# Side-chain swaps in a minibinder against ribonuclease VapC

The target is the bacterial ribonuclease VapC.

Target sequence: MTVVVDASVVVAALVDAGSAGTWAEDLLQSEPLAAPHLMPVEAANIVRRAAIAGDISTDVAALAHMDLVTLPVELFPYEPFAPRVWELHRNLTAYEAWYVSLAEALGASLATLDGRLRRSSGPRCRFLAPANRPSRRPKAQ

Starting binder sequence: RTLEERIEYVSARMRRIEEAIEELQEELASGLASEEDIKEIFKAIKQFREEHARLFSKREELKEELEEERRRTGQ

Predicted starting complex, target first:
């Protein structure tokens, strides 16, 4: 089903060679995608900061930005979600609430790498994240 | 999305990476790159190769899934 993707998930799919990147890439090609109109701008800024910090090369950042622009994702304007965003304002930033409100309206899960958002009170959508590490304890062995 | 569409998406990304690597290799071969530019080029190629390898593995998985789907549906 449709998945709402936040900017962190999209950037991980495009540039993260580790397990989060693998998970995010699998998600992006397997599911129909939705996001707020702000998502590409947020993703572009994350890529920009990573390049300035030297975490990724400038050539990798440039290609990631090109791939971001061509990513097949349905983008949604803010206005239909503004009432629900405001209901959430005590617990979430307007950015977070926009993603949550969109996921709720579509009956979709919200994919995010932000553990704090996933644990927040207020959202009525489900969340998708990379496989939860058993924090440590396997049970009996 | 169909398995064919997912394979095409991954293939298009791989092709863009291959082109980017080729351009960087041409820049190295020019002999004009500074020592600092050479370090950046090697970093870029390494990161691109890691991403390409991940995409290659995913594309092989999708191709196997498509073959299984075709066997099940007789297409």
């Amino acid at each position: 089903m449709t998945v709402v993707v936040d900017a962190s998930v999209v950037v991980a799919a495009l540039v993260d060679a580790g397990s989060a990147g693998t998970w995010a890439e699998d998600l992006l090609q397997s599911e129909p995608l939705a996001a707020p109109h702000l998502m590409p701008v947020e993703a572009a800024n994350i890529v920009r900061r990573a390049a300035i910090a030297g975490d990724i090369s400038t050539d990798v950042a440039a290609l990631a930005h090109m791939d971001l622009v061509t990513l097949p994702v349905e983008l949604f304007p803010y206005e239909p979600f503004a009432p629900r965003v405001w209901e959430l304002h005590r617990n979430l930033t307007a950015y977070e609430a926009w993603y949550v409100s969109l996921a709720e309206a579509l009956g979709a899960s919200l994919a995010t790498l932000d553990g704090r958002l996933r644990r927040s009170s207020g959202p009525r959508c489900r969340f998708l994240a990379p496989a939860n590490r058993p924090s440590r304890r396997p049970k009996a062995q | 999305r169909t398995l064919e569409e997912r394979i095409e998406y991954v293939s298009a990304r791989m092709r863009r990476i291959e082109e980017a690597i080729e351009e960087l290799q041409e820049e190295l071969a020019s002999g004009l790159a500074s020592e600092e530019d050479i370090k950046e080029i090697f970093k870029a190629i390494k990161q691109f190769r890691e991403e390409h390898a991940r995409l290659f593995s995913k594309r092989e998985e999708l191709k196997e899934e498509l073959e299984e789907e075709r066997r099940r549906t007789g297409q």

Every structure and every shift in binding described here comes from prediction, not from measurement.

## V10→L

Does a longer side chain matter at binder V10, which sits in helix 1 and only grazes target E25 and Q29? In silico, the leucine mutant ties with the starting design, which remains the template, meaning the best design so far. L10 rests against target Q29, while binder E51 comes near the like-charged target D67, so a small gain may be offset by repulsion.

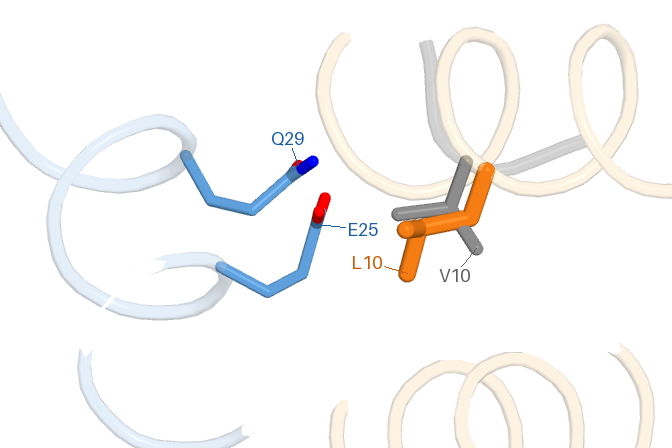
V10→L beside target E25 and Q29, with the old side chain in gray, the new one in orange and target residues in blue. In every panel, a dashed line is a polar contact in that particular model; the text goes by what most predictions agree on, which may be fewer bonds.

## R6→N

Binder R6, also in helix 1, lies against target Q29 and S30. Can asparagine take its place? The swap is expected to hurt, and R6 stays. The mutant has no reliable placement on the target, so there are no new contacts to explain the result.

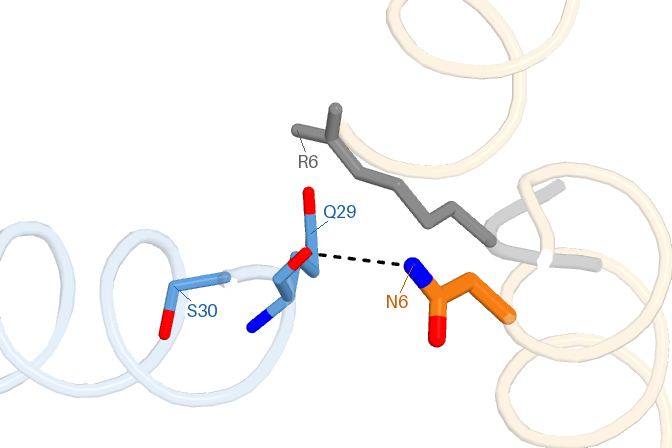
R6→N with target Q29 and S30.

## R16→I

Farther along helix 1, R16 leans on target L63 and forms a salt bridge with D67. What does isoleucine do here? It is predicted to destabilize the complex and is dropped. No dependable bound arrangement emerges, but a plausible cost is that a hydrocarbon side chain offers the acidic D67 no polar partner.

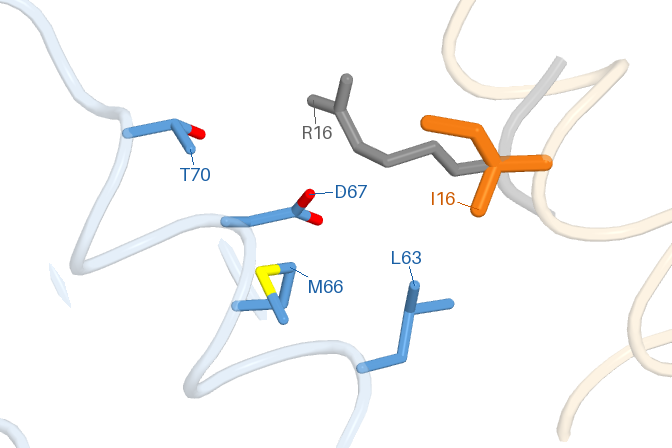
R16→I among target L63, M66, D67 and T70.

## R1→F + Q47→V

R1, at the binder's tip, brushes target Q29, E31 and P72. Q47, in helix 2, hydrogen-bonds to the target backbone at D55 and S57 and touches I56 and V60. What if both become hydrophobic? The mutant underperforms in silico, leaving the template unchanged. Valine's side chain cannot make glutamine's hydrogen bonds, but with paired swaps and uncertain docking, the cause stays open.

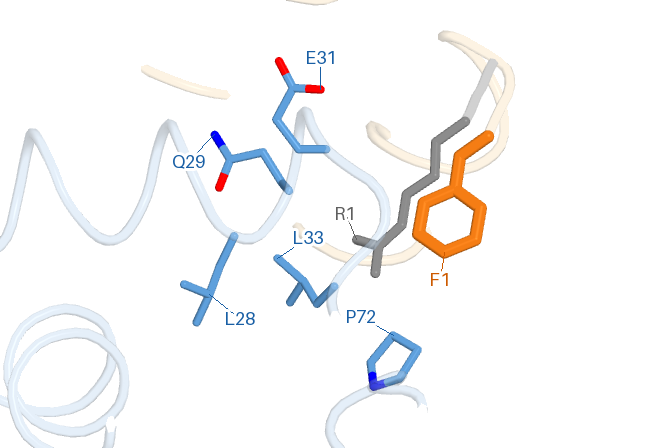
R1→F laid onto the template's pose, near target Q29, E31 and P72.

## R13→F

Could an aromatic ring replace binder R13? From helix 1, this arginine forms salt bridges with target E25 and D67, hydrogen-bonds to the backbone of A13 and L14, and rests on L14. Phenylalanine is expected to hurt, so R13 is retained. The mutant's position is unresolved, though the ring probably suffers for lacking both the positive charge and the hydrogen-bond donors that suit this oxygen-rich site.

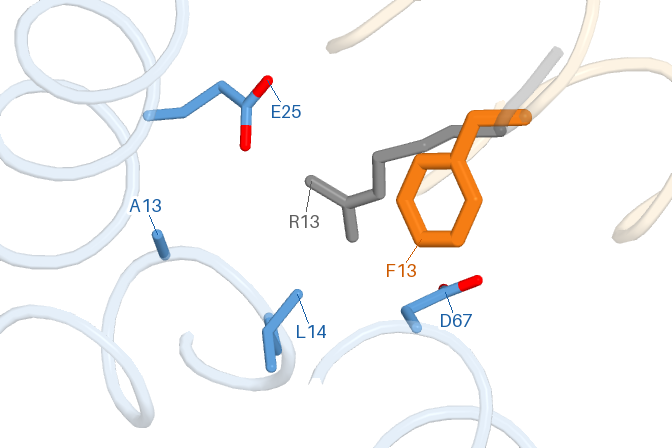
R13→F laid onto the template's pose, with target A13, L14, E25 and D67.

## A44→S + K58→Q

In helix 2, A44 scarcely reaches target S57, D59 and V60, while K58 lies against target D26 in a salt bridge. What comes of adding a hydroxyl and removing a charge? The pair is predicted to stabilize the complex greatly, and this mutant becomes the template.

S44 hydrogen-bonds to target S57 and D59 and sits against D59. Q58 bonds to the backbone of target T22 and lies along T22 and E25. Elsewhere, binder R1 engages target Q29, and binder Q47 leaves target V60. Both new side chains seem well matched to their polar neighbours, and neither can take the credit alone.

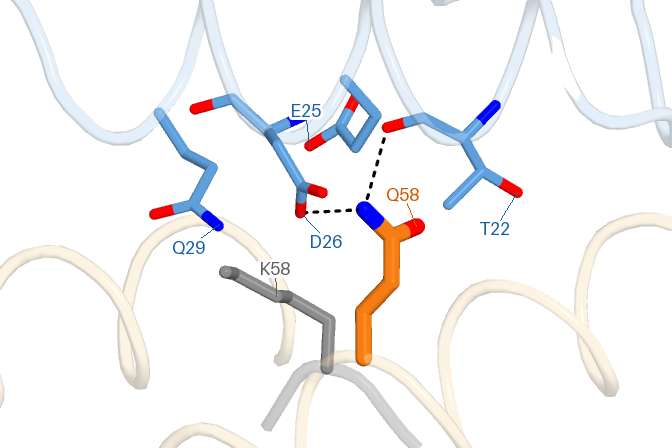
K58→Q with target T22, E25, D26 and Q29.

## Y9→I + K43→H

Y9 in helix 1 touches target Q29, and K43 in helix 2 hydrogen-bonds to the backbone of target G54 while resting on S57. How do isoleucine and histidine compare? They underperform badly in silico and are discarded. No trustworthy complex is available to inspect. Histidine may fall short of the backbone that lysine reaches, but either swap could be responsible.

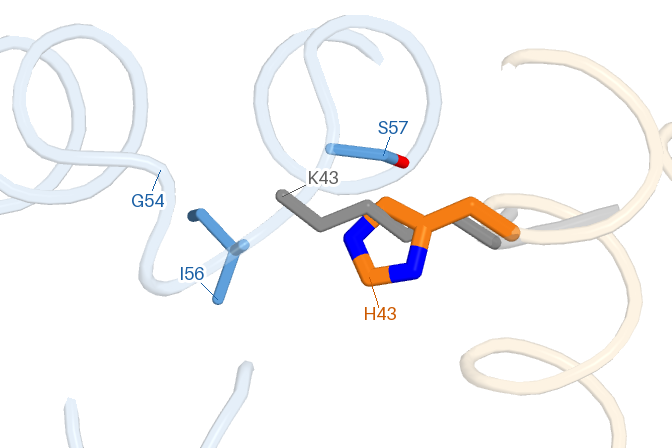
K43→H beside target G54, I56 and S57.

## L55→Q + Q58→L

Can leucine and glutamine trade places in helix 2? L55 contacts target E25, while Q58 lies along target T22 and E25 and bonds to the T22 backbone. The exchange is expected to hurt severely, so the template stands. Although the bound geometry is uncertain, the result suggests that it matters where the hydrogen-bonding group and the nonpolar surface each sit.

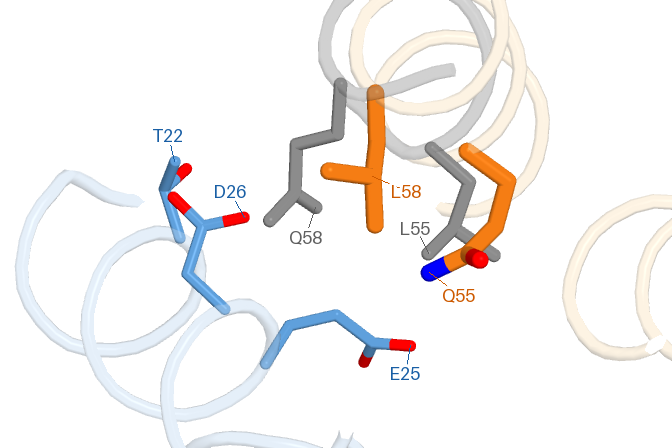
L55→Q + Q58→L with target T22, E25 and D26.

## R16→N + Q47→S

Binder R16 pairs with target D67, and binder Q47 bonds to the target backbone at D55 and S57 while touching I56. What happens with shorter polar residues at both? Little net change is predicted, and the template is kept.

The binder shifts, however. N16 hydrogen-bonds to target D67 and T70 and meets M66, while S47 finds no lasting partner. Binder R13 loses its hold on target A13 and L14, and binder R1 gains bonds to the target backbone at S30 and E31. Gains and losses may roughly cancel.

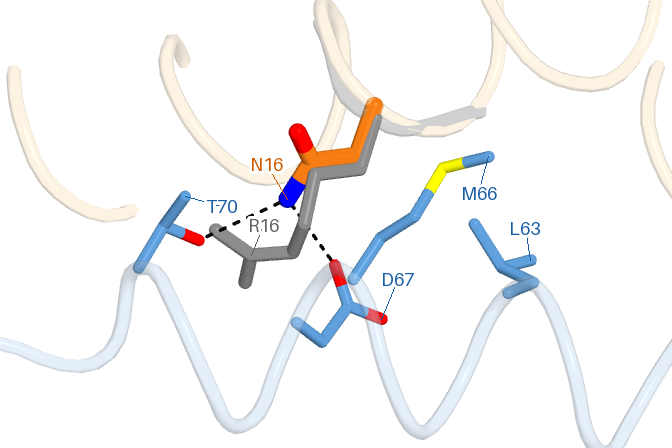
R16→N with target L63, M66, D67 and T70, the old binder laid onto the new pose.

## R6→L

In the current template, R6 hydrogen-bonds to target Q29 and lies against Q29 and S30. Would leucine serve? It is predicted to destabilize the complex strongly and is not adopted. The mutant settles into no convincing position. A bulky, branched hydrocarbon may fit this polar spot poorly, though no contacts confirm that.

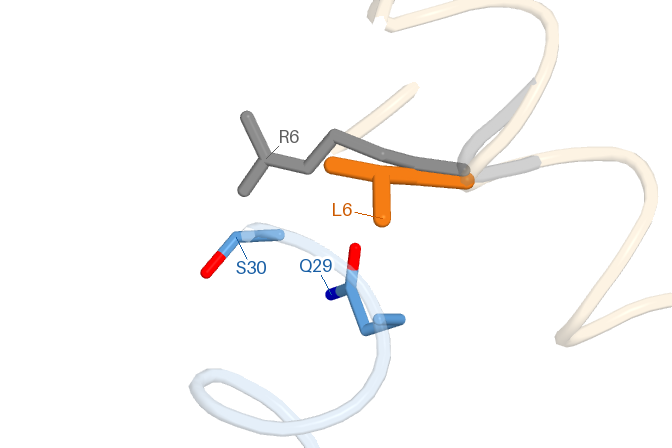
R6→L laid onto the template's pose, beside target Q29 and S30.

## S44→M

What about methionine at binder S44, whose hydroxyl bonds to target S57 and D59? In silico this mutant underperforms by a wide margin, and serine stays. Its docking is too uncertain to read, but methionine cannot reproduce the hydroxyl's bonds and may crowd a place where the chains come close.

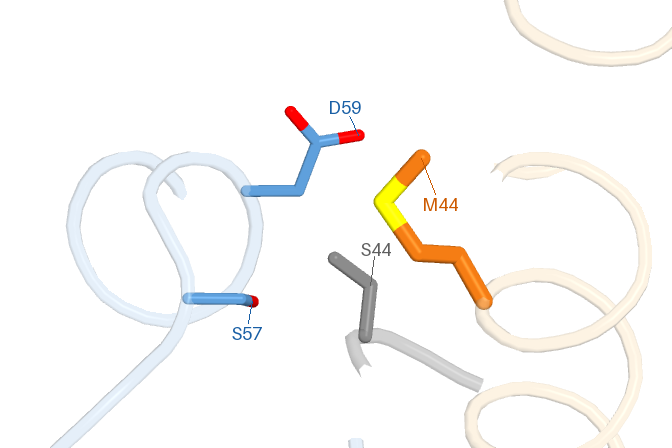
S44→M with target S57 and D59.

## R6→H

Can histidine, a polar ring, stand in for binder R6 against target Q29 and S30? The swap is expected to hurt and is set aside. H6 still touches Q29, but without the hydrogen bond or the S30 contact. Binder R1 and Y9 gain contacts, while R13 loses packing against target L14 and binder L55 against target E25. The cost may therefore be spread across the interface.

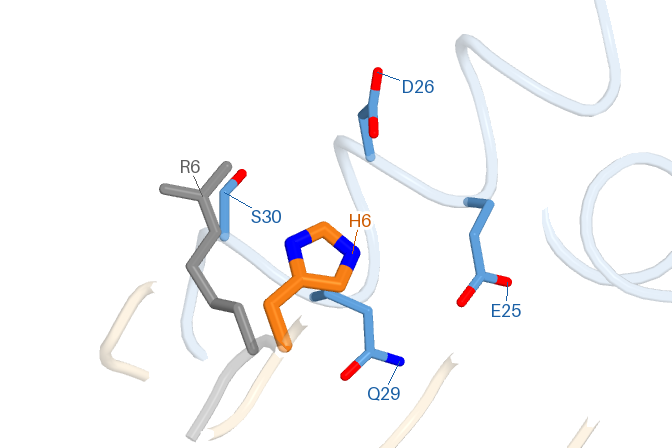
R6→H near target E25, D26, Q29 and S30.

## E51→L

Binder E51, in helix 2, only skims target A13, L14 and A17. What does leucine change? The swap is expected to help greatly, and the mutant takes over as the template.

L51 nestles against target V15. Nearby, binder R54 gains a backbone hydrogen bond to target A12 and a salt bridge with E25, while easing off T22. Leucine probably suits this nonpolar patch better than a carboxylate, which is costly to bury, and removing the charge may free R54 to engage the target. These gains apparently outweigh binder E61 approaching the like-charged target D26.

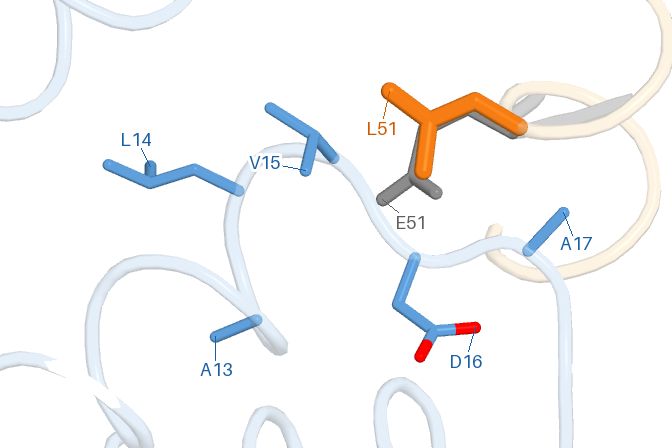
E51→L beside target A13, L14, V15, D16 and A17.

## R6→A + V10→L

Binder R6 rests on target Q29 and S30, and V10, a turn away, hardly meets target E25 and Q29. What if the first shrinks as the second grows? The mutant outperforms the template in silico and replaces it.

A6 keeps contact with Q29, and L10 now lies against both E25 and Q29. Alanine may leave room for leucine to settle, since V10→L alone makes no clear difference in the starting design. The template has also changed since that comparison, so the swaps' separate shares are unknown.

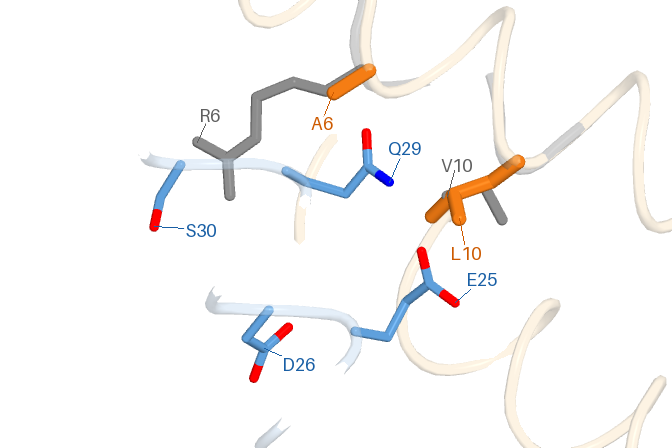
R6→A + V10→L with target E25, D26, Q29 and S30.

## K43→M + R54→F

Binder K43 bonds to the backbone of target G54 and touches S57. Binder R54 bonds to the target backbone at A12, A13 and D16, lies across A17, G21, T22 and E25, and pairs with E25's charge. Can nonpolar side chains fill these sites? Together they are predicted to destabilize the complex sharply, and neither is kept.

M43 contacts target I56 and S57, and F54 covers target A17, G21 and T22, but the polar bonds are gone. Binder L10, L55 and Q58 lose contacts too. Packing alone seems insufficient at one or both sites.

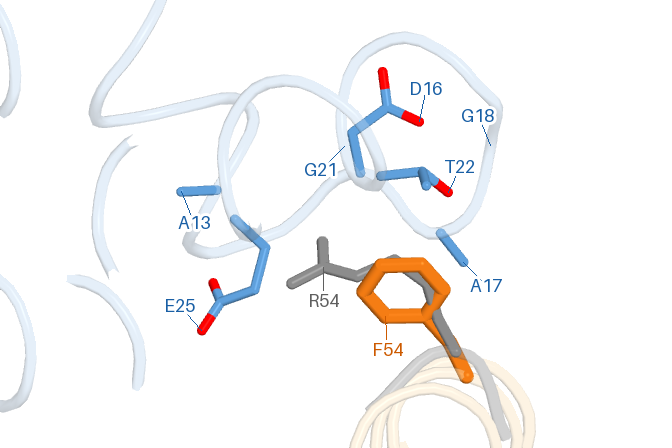
R54→F among target A13, D16, A17, G21, T22 and E25.

## R13→H + F48→Y

Binder R13 links target E25, D67 and the A13–L14 backbone, while F48 in helix 2 sits on target D59, V60 and L63. How do histidine and tyrosine fare? The mutant underperforms heavily in silico, and the template holds.

Y48 preserves the ring's contacts and adds a hydrogen bond to the D59 backbone. H13 hydrogen-bonds to D67 but loses the rest of arginine's network. That makes position 13 the likelier cause, although the swaps are not tested apart.

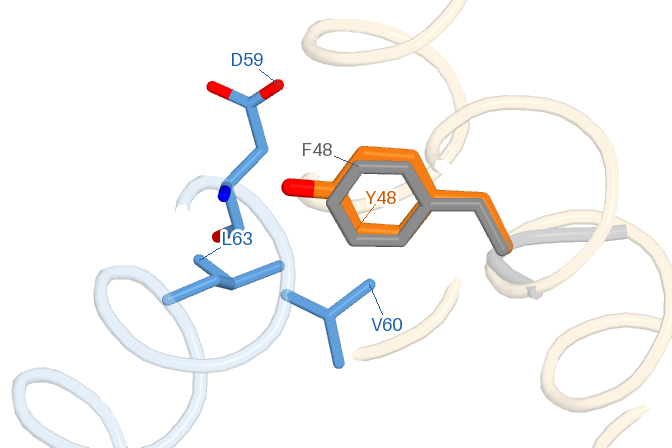
F48→Y against target D59, V60 and L63.

## S44→N + R54→M

Binder S44 bonds to target S57 and D59, and binder R54 ties target E25 to the backbone at A12, A13 and D16. What follows from asparagine and methionine? This pair is expected to hurt a great deal and is not carried forward.

N44 keeps serine's bonding partners. M54 touches target A17, T22 and E25 without polar bonds, and binder L51 and Q58 lose packing. Losing arginine is the more plausible explanation, but a cost from asparagine's extra bulk cannot be excluded.

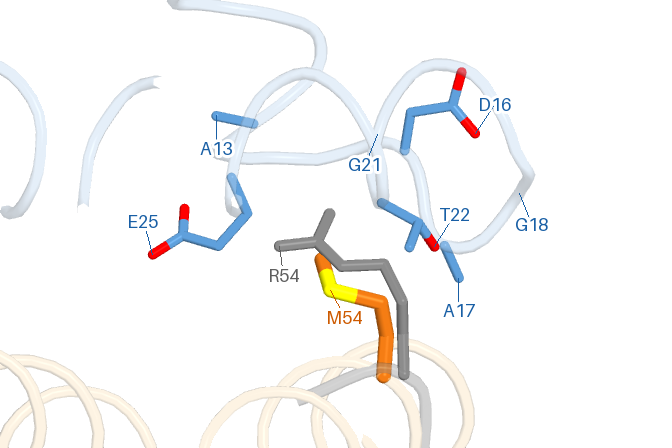
R54→M among target A13, D16, A17, G21, T22 and E25.

## Y9→N

Binder Y9 leans on target Q29. What happens when a small amide replaces the ring? The swap is expected neither to help nor to hurt, so the template keeps tyrosine. N9 hydrogen-bonds to Q29, binder R1 gains a bond to the backbone of target L28, and binder R16 leaves target L63. A polar contact seems able to substitute for ring packing here.

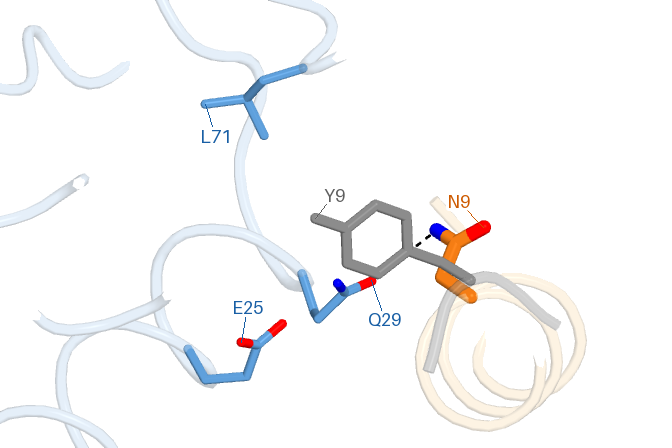
Y9→N near target E25, Q29 and L71.

## What VapC wants from a binder

The best design overall carries R6→A + V10→L + A44→S + E51→L + K58→Q. It far outperforms the start in silico, and its interface is modelled with confidence.

Final binder sequence: RTLEEAIEYLSARMRRIEEAIEELQEELASGLASEEDIKEIFKSIKQFRELHARLFSQREELKEELEEERRRTGQ

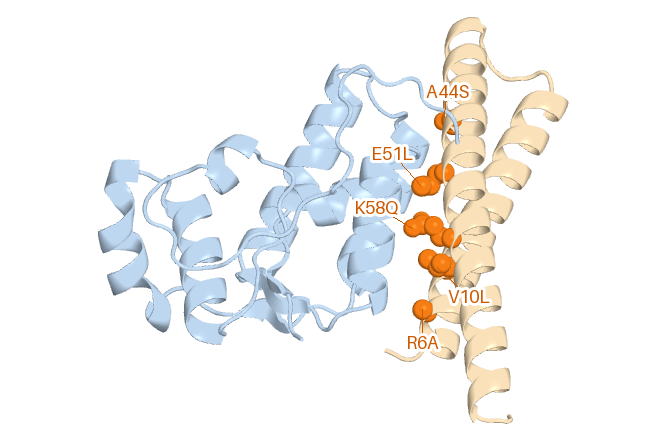
The whole final complex, with the target in pale blue, the binder in pale orange and side chains that differ from the start as orange spheres.

The predictions favor arginine at binder positions 13 and 54, where a long, positive side chain reaches both acidic groups and backbone oxygens on the target. The evidence for R13 includes a single swap, whereas that for R54 comes from pairs. They also favor nonpolar packing nearby, with L51 against target V15 and the retained F48 over target V60 and L63.

Around this centre, the favored helix 2 offers hydrogen bonds: a small S44 to target S57 and D59, and K43 and Q58 to the target backbone, with L55 resting on target E25. In helix 1, the preferred combination is a small A6 beside a larger L10 facing target E25 and Q29, plus a polar residue at 16 for target D67. Position 9 accepts tyrosine or asparagine, and position 47 tolerates serine when paired with N16.

The predictions argue against replacing the central arginines with rings or hydrophobic chains, placing glutamate at 51 or methionine at 44, and putting branched hydrocarbons at 6 or 16. Added hydrophobic bulk is expected to help most where the old residue makes little contact and has no polar bonds to the target to lose.